# Editing a helical minibinder against a STAS domain protein

A loop phenylalanine, accompanied by isoleucine, leucine and alanine side chains, marked a hydrophobic site on a STAS domain-containing protein from Desulfobacteraceae. A 77-residue minibinder was modelled against it. All structures and changes in binding described here came from computation, not experiment.

Target sequence: MEIIQENTKGVEIFSVKGSLDSNTSTEFETRIYAALESGQRKLILNLEDLEYISSAGIRVMLKTTKDLKRMEGTVVLCALQDYVKEVFDIAGFDGYLNIEKSLEEAMVKI

Starting binder: SPEIEAQIEAYKKEVEELKKEAPTADIDELKEIFKRLSKILAWMVENDVEDAVEFMNKLLSLMDEVLEPLYEDFQSQ

Predicted complex (target, then binder):
């Protein structure tokens, strides 16, 4: 797993490459919450290069969404690959998670 | 609030029934079950329900339990 963080126009963008499993999700969560602790409230999770996600990775995304809502912030997920998109479609998270087709659309939405 | 507490108890019962259905559900039924569970989670978060994190963990444990049928469906298409 690789994570690239960048900030564009006050939006913290996390580009995640490889797999989010029980081992790698801890690092991902740590970086997200370091950004929240530093005051970031608009996050994009760019999943263009994410090939696999386990329930542990999904838990991080659900928890992040919950916590940002309480902080009056927003997290948007984008660019899901086919396998990951099918997992999310089966899980029915469209009423809870903010998901966009591309980073460009996520930037407009946020 | 008494209305929120009553709704929490009703949702807890619904969650237990959905969890009983999931192990024998086909892929389309699983999608509907998880869609419903995710809506319940969204409601709990919106209403600041204390048990929302516990519910989230239960939902994800159920998801782990049923992931193998999802993999088989992907491979067969």
């Amino acid at each position: 797993m690789e994570i690239i963080q960048e900030n564009t126009k006050g939006v913290e963008i996390f580009s995640v490459k490889g797999s989010l499993d029980s081992n790698t999700s801890t690092e991902f969560e740590t970086r997200i919450y370091a950004a929240l602790e530093s005051g970031q409230r608009k996050l994009i999770l760019n999943l263009e290069d994410l090939e696999y996600i386990s329930s542990a990775g999904i838990r991080v995304m659900l928890k992040t969404t919950k916590d940002l809502k309480r902080m009056e912030g927003t997290v948007v997920l984008c660019a899901l690959q086919d396998y990951v998109k099918e997992v999310f479609d089966i899980a029915g998270f469209d009423g809870y998670l903010n998901i966009e087709k591309s980073l460009e659309e996520a930037m407009v939405k946020i | 609030s008494p209305e929120i507490e009553a709704q929490i108890e009703a949702y807890k019962k619904e969650v237990e029934e959905l969890k009983k259905e999931a192990p024998t559900a086909d892929i389309d039924e699983l999608k509907e079950i998880f869609k419903r569970l995710s809506k319940i989670l969204a409601w709990m978060v919106e209403n600041d329900v204390e048990d929302a994190v516990e519910f989230m963990n239960k939902l994800l444990s159920l998801m782990d339990e049923v992931l193998e049928p999802l993999y088989e469906d992907f491979q067969s298409q």

That phenylalanine, target F93, lay against binder helices 2 and 3, as did target I58, L62, I90 and A91. The target also offered polar partners, including S55, R59 and E86. Each round applied its edits to the best design so far and was compared with it.

## Helix 3 and its neighbours

Round 1 combined L41F with L60R and was predicted to bind much more weakly. Binder L41 had no steady contact, whereas L60 rested on target I58, R59 and L62. The variant could not be placed reliably, but an arginine there would plausibly put charge against hydrophobic side chains and repel R59.

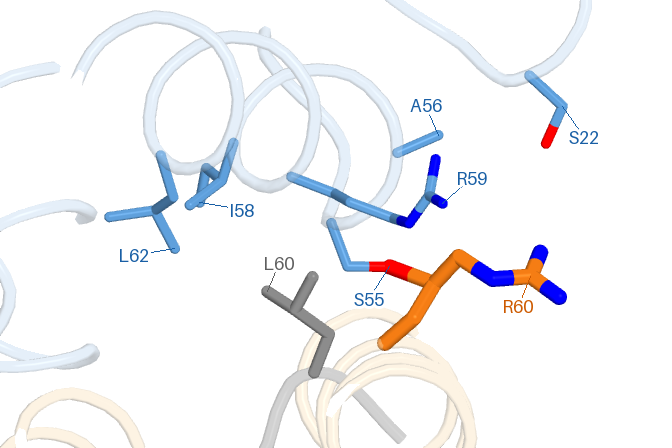
L60R near target I58, R59 and L62, with the old side chain gray, the new one orange and target residues blue. Only one of the repeated predictions is pictured each time, with dashes for its possible hydrogen bonds; the text follows the consensus of the predictions, so the two can differ.

In round 2, V53Q, D64N and Y71Q weakened predicted binding sharply. Binder V53 had touched target K66, D64 had hydrogen-bonded to target S55, and Y71 had leaned on target Y83. The amides may have supplied less nonpolar packing, though no dependable pose showed this.

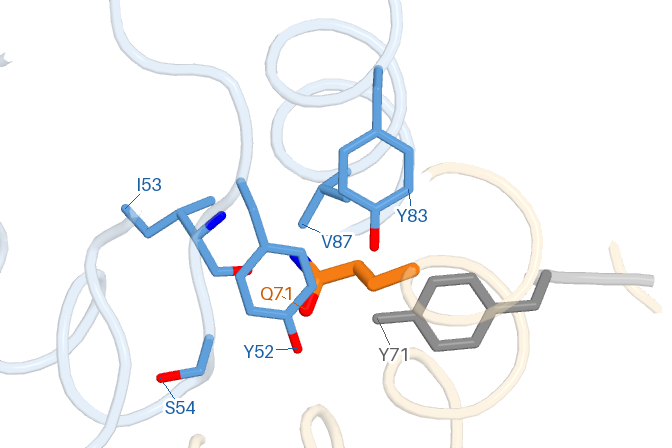
Y71Q laid onto the earlier pose, near target Y52, Y83 and V87.

Round 3 tried D64Q and L70V, and the variant was predicted to bind more weakly. Its placement was uncertain. Glutamine lengthened the side chain serving target S55, while valine shortened the one touching target I90, so either could have spoiled the fit.

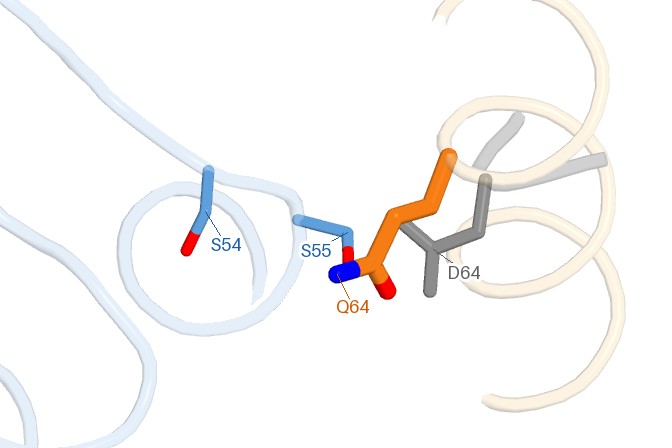
D64Q laid onto the earlier pose, beside target S54 and S55.

E46D, L60V and Y71H left predicted binding about the same in round 4. The shorter binder D46 lost the salt bridge to target K69, V60 met target S55 and R59, and H71 lay against target Y52 instead of Y83. The salt bridge from binder K31 to target E86 also disappeared. New packing, including binder M63 on target F93, may have compensated, but the edits were not kept.

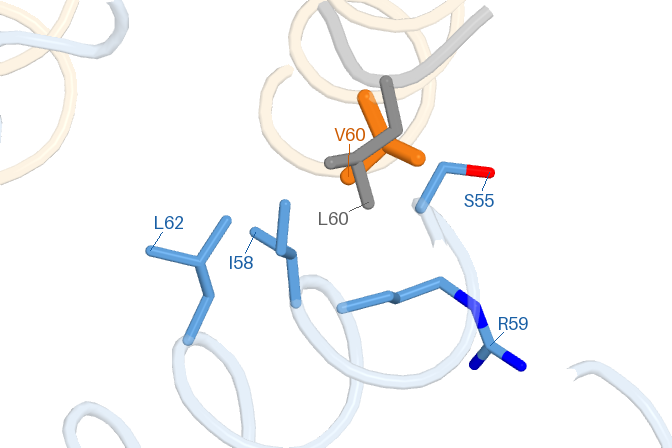
L60V among target S55, I58, R59 and L62.

With L60A, D64F and F74N, the round 5 design was predicted to bind more weakly. No trustworthy pose emerged. Alanine offered less surface to target I58 and L62, phenylalanine's side chain could not hydrogen-bond to target S55, and asparagine removed the ring that had covered target Y83 and E86.

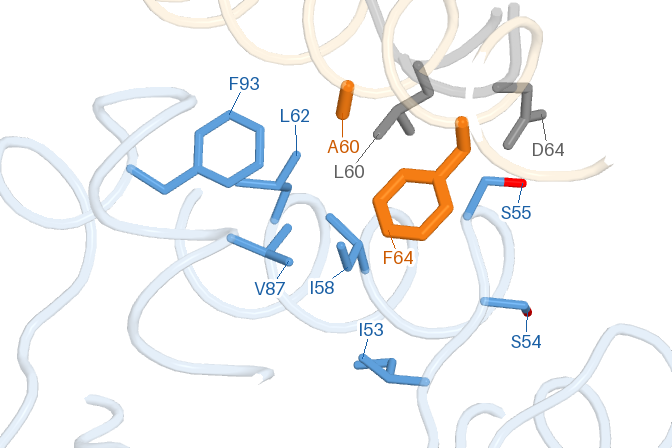
L60A and D64F near target S55, I58, L62 and F93.

Round 6 made the single edit F74H, and predicted binding held steady. Histidine kept the contact with target Y83 while losing that with E86, suggesting that a smaller, more polar ring could suffice. The best design so far retained F74.

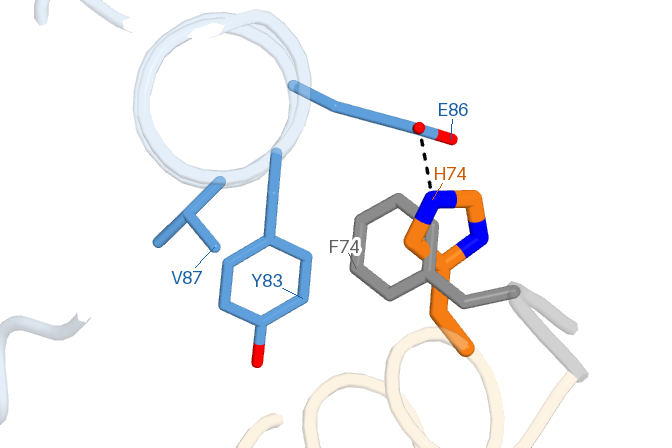
F74H beside target Y83, E86 and V87.

K35Y, D64H and L70F followed in round 7, giving weaker predicted binding. Binder K35 had only grazed target A91 and G92, while D64 and L70 had engaged target S55 and I90. The new rings might have crowded these spots, but the pose was too uncertain to tell.

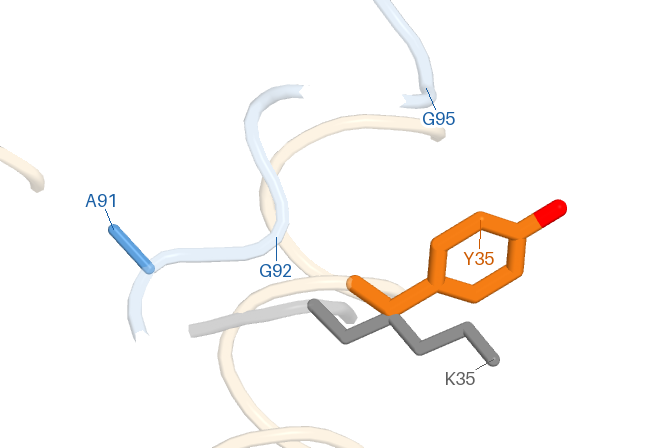
K35Y near target A91, G92 and G95.

Round 8 paired D64H with Y71I and was predicted to bind about as tightly as before. Binder H64 preserved the hydrogen bond to target S55, and I71 met target V87 in place of Y83. Binder E68 gained a hydrogen bond to S55 as binder N57 lost its own to target R59. Histidine thus seemed tolerable at position 64 in this combination, although neither edit was carried forward.

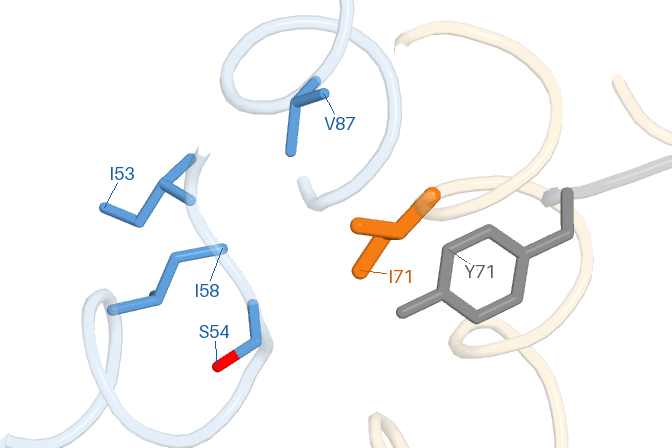
Y71I near target I53, S54 and V87, with the old binder laid onto the new pose.

## Helix 2 and the rim of the site

For round 9, L30P and N57I produced a large drop in predicted binding. Binder L30 had scarcely reached target I90, but proline tends to disrupt a helix. Isoleucine also removed the amide that had hydrogen-bonded to target R59. Without a reliable pose, both explanations remained open.

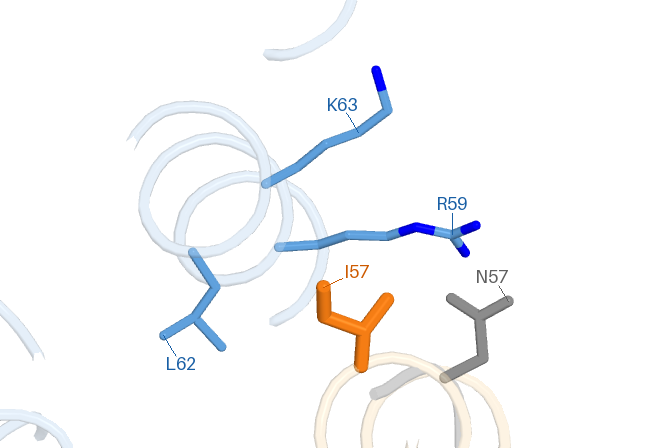
N57I beside target R59, L62 and K63.

Round 10, with K31M and F74S, was predicted to bind far more weakly and gave no settled pose. Methionine could not maintain binder K31's salt bridge to target E86, and serine removed the ring against target Y83. That bridge had vanished without evident cost in rounds 4 and 6, making the missing ring the likelier cause.

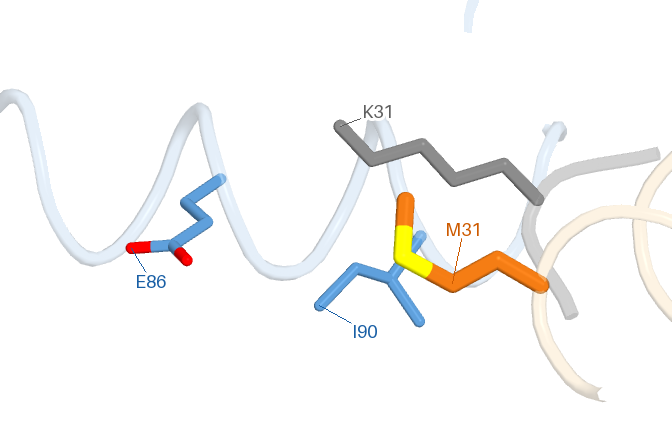
K31M next to target E86 and I90.

Round 11 introduced K35H and Y71R, and the design was predicted to bind more tightly. Binder H35 only brushed target G92, while R71 exchanged tyrosine's packing on target Y83 for a hydrogen bond to the backbone of target I53. Arginine's long reach and hydrogen-bond donors suit an exposed loop backbone. Binder L41, M56 and M63 also gained contacts with target Y96, K66 and F93, respectively, although the links from binder K31 to target E86 and binder S38 to target A91 were lost. Neither edit could be credited alone, and both entered the best design so far.

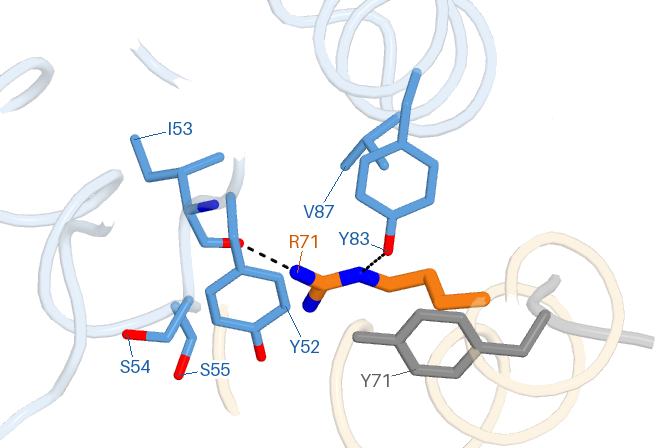
Y71R among target Y52, I53, S54 and Y83.

## The hydrophobic centre

F34E, L41R and M63F made predicted binding much weaker in round 12. Binder F34 had rested on target A91, L41 on target Y96, and M63 on target S55, I58, A91 and F93. The new arrangement was unresolved, but charges probably suited this surface poorly, and a rigid ring may not have fitted where flexible methionine had.

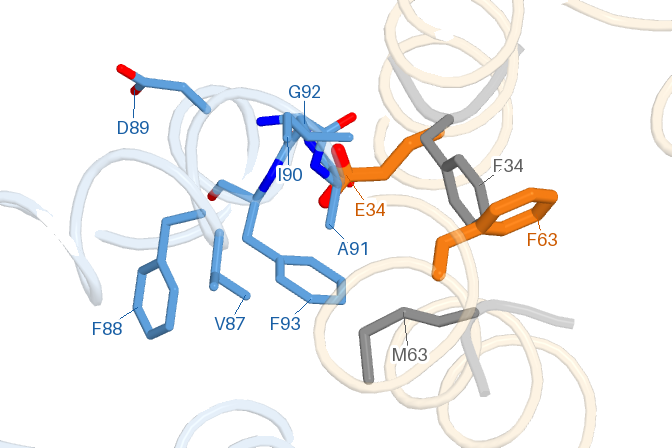
M63F and F34E laid onto the earlier pose, near target I90, A91 and F93.

In round 13, the combination of L30E, S38K and L67Q was predicted to bind far more weakly. Binder S38 had hydrogen-bonded to the backbone of target G92, L67 had covered target I90 and A91, and L30 had grazed I90. Replacing both leucines with polar residues plausibly undermined this hydrophobic region, though the variant had no convincing pose.

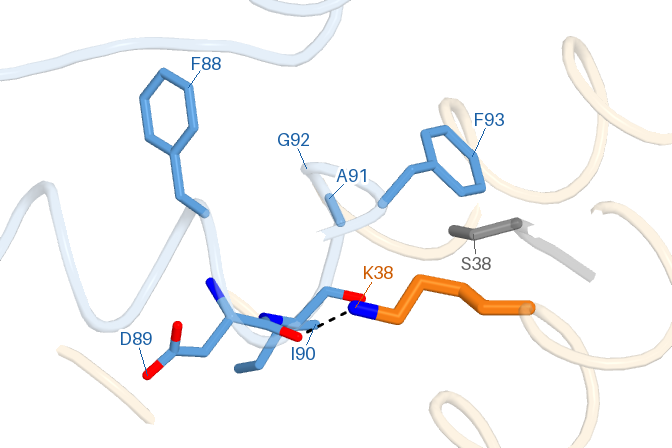
S38K near target I90, A91, G92 and F93.

Round 14 brought D64Q together with L67H, and predicted binding fell steeply. The edits altered the hydrogen-bond partner of target S55 and put a polar ring where leucine had met target I90 and A91. Both positions had been edited in earlier weakened variants, and the uncertain structure could not separate their effects.

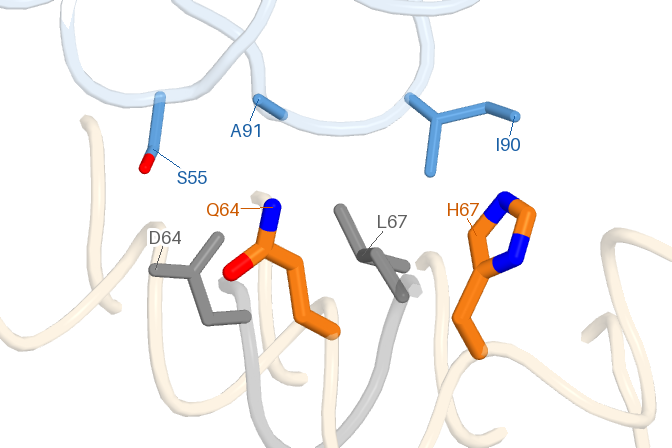
L67H and D64Q beside target S55, I90 and A91.

After L41A and E68D in round 15, the binder was expected to bind much more weakly. Binder E68 had no lasting target contact, whereas L41 had touched target Y96. No firm pose was found. Since variants with phenylalanine or arginine at position 41 had also fared poorly, leucine's shape may have mattered to the interface or the binder's own fold.

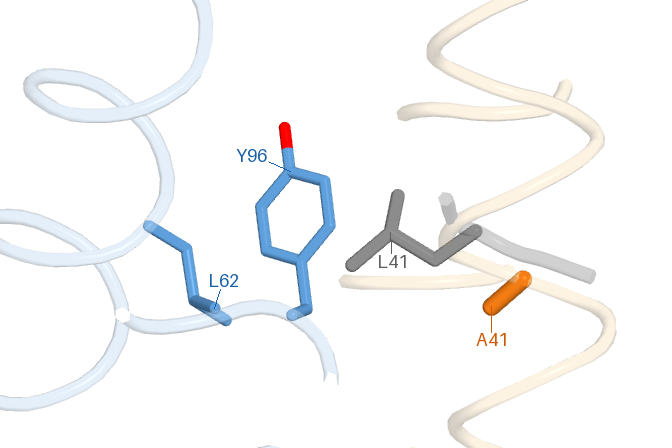
L41A near target L62 and Y96.

## The loops and their flanking helices

Round 16 combined F34L, S38K and D48F and was predicted to bind much more tightly. The pose shifted. Binder L34 touched target I90 as well as A91. Where serine had bonded to target G92, binder K38 hydrogen-bonded to the backbones of both A91 and G92 and also lay along target F93 and Y96. Lysine can serve such a loop with both its amine and its hydrocarbon stem.

Binder F48 gave up aspartate's salt bridge to target R70 and made little contact. Meanwhile, binder H35 gained a hydrogen bond to the target A91 backbone, and binder L41 moved from target Y96 to R59 and L62. All three edits were kept. S38K had also appeared in round 13, a reminder that a group's outcome need not describe each member.

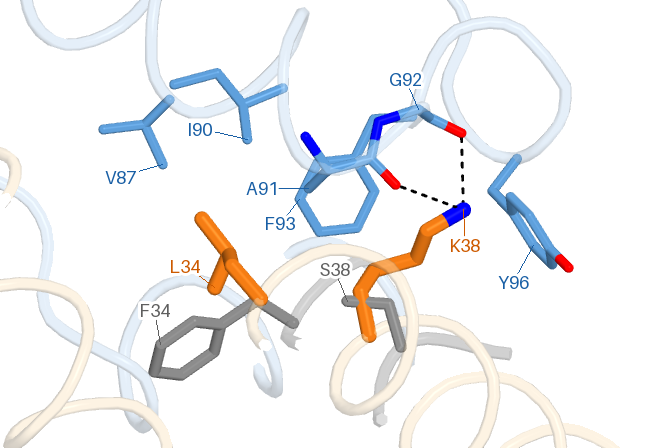
S38K and F34L near target I90, A91, G92 and F93, with the old binder laid onto the new pose.

L67Q and F74R, in round 17, greatly weakened predicted binding. Binder Q67 traded packing on target S54 and V87 for a hydrogen bond to S55. Binder R74 left target D82 and Y83, touched I90 and formed a salt bridge with E86. Binder H35 and K38 both lost their hydrogen bonds to target A91. The new polar contacts apparently could not repay these losses.

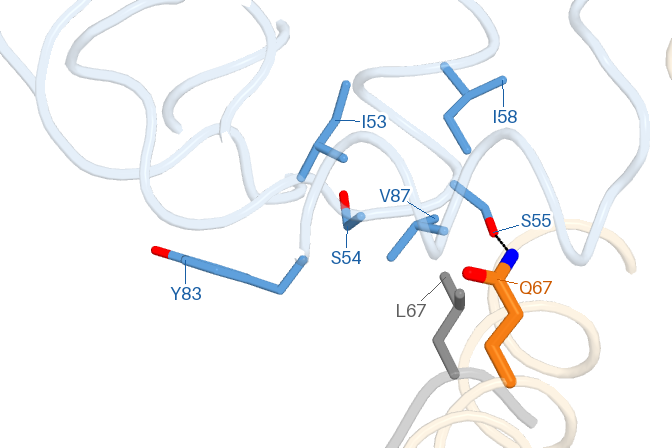
L67Q among target S54, S55 and V87.

Round 18 made the lone edit F48D, and this reversion was predicted to bind more tightly. Phenylalanine had only skimmed target K66 and R70, whereas aspartate formed salt bridges with both. Binder E46 gained a salt bridge and a backbone hydrogen bond to R70, and binder V45 a backbone hydrogen bond to K66, although binder L34 lost touch with target A91. Negative charge seemed to suit this basic edge, implying that round 16 had improved despite D48F. The edit was kept.

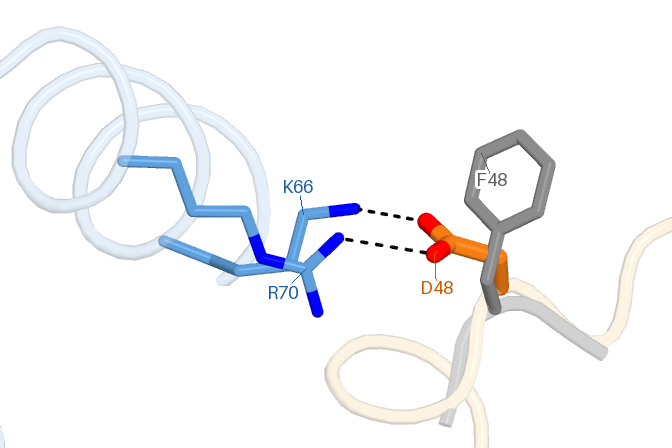
F48D beside target K66 and R70.

## The whole interface

The best design overall came from round 18. It differed from the start by F34L, K35H, S38K and Y71R, had a confidently modelled interface, and was predicted to bind much more tightly.

Final binder: SPEIEAQIEAYKKEVEELKKEAPTADIDELKEILHRLKKILAWMVENDVEDAVEFMNKLLSLMDEVLEPLREDFQSQ

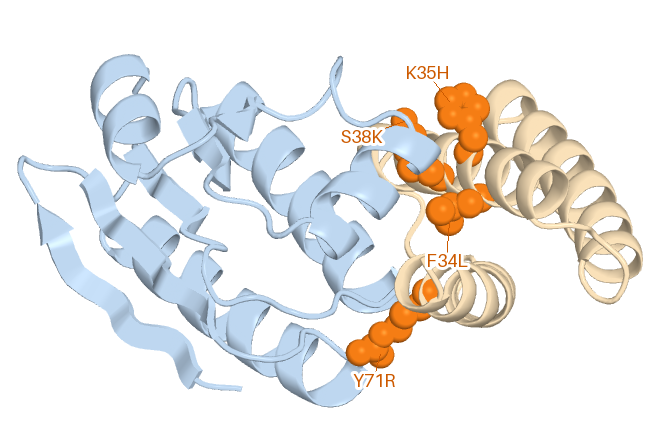
The final complex, with the target pale blue, the binder pale orange and side chains that differ from the start as orange spheres.

The predictions favored a nonpolar centre, with binder L34 on target I90, L41 on target R59 and L62, L60 on target S55 and R59, M63 on target I58, and L67 on target V87. Around it, they favored hydrogen-bond donors at binder positions 35 and 38 for the target backbone at A91 and G92, and a partner for target S55 at position 64. At the edges, the preferred design had an arginine at 71 against target Y52 and Y83, a ring at 74 against target Y83, and acidic residues at 46 and 48 facing the basic patch of target K66 and R70.

The predictions disfavored variants that replaced binder L41, made L67 polar, put a charge or a very small residue at 60, removed the ring at 74, or introduced proline into helix 2. Most of these lessons came from grouped edits and remained tentative. The clearest single preference was for aspartate over phenylalanine at binder position 48, opposite the target's positive charges.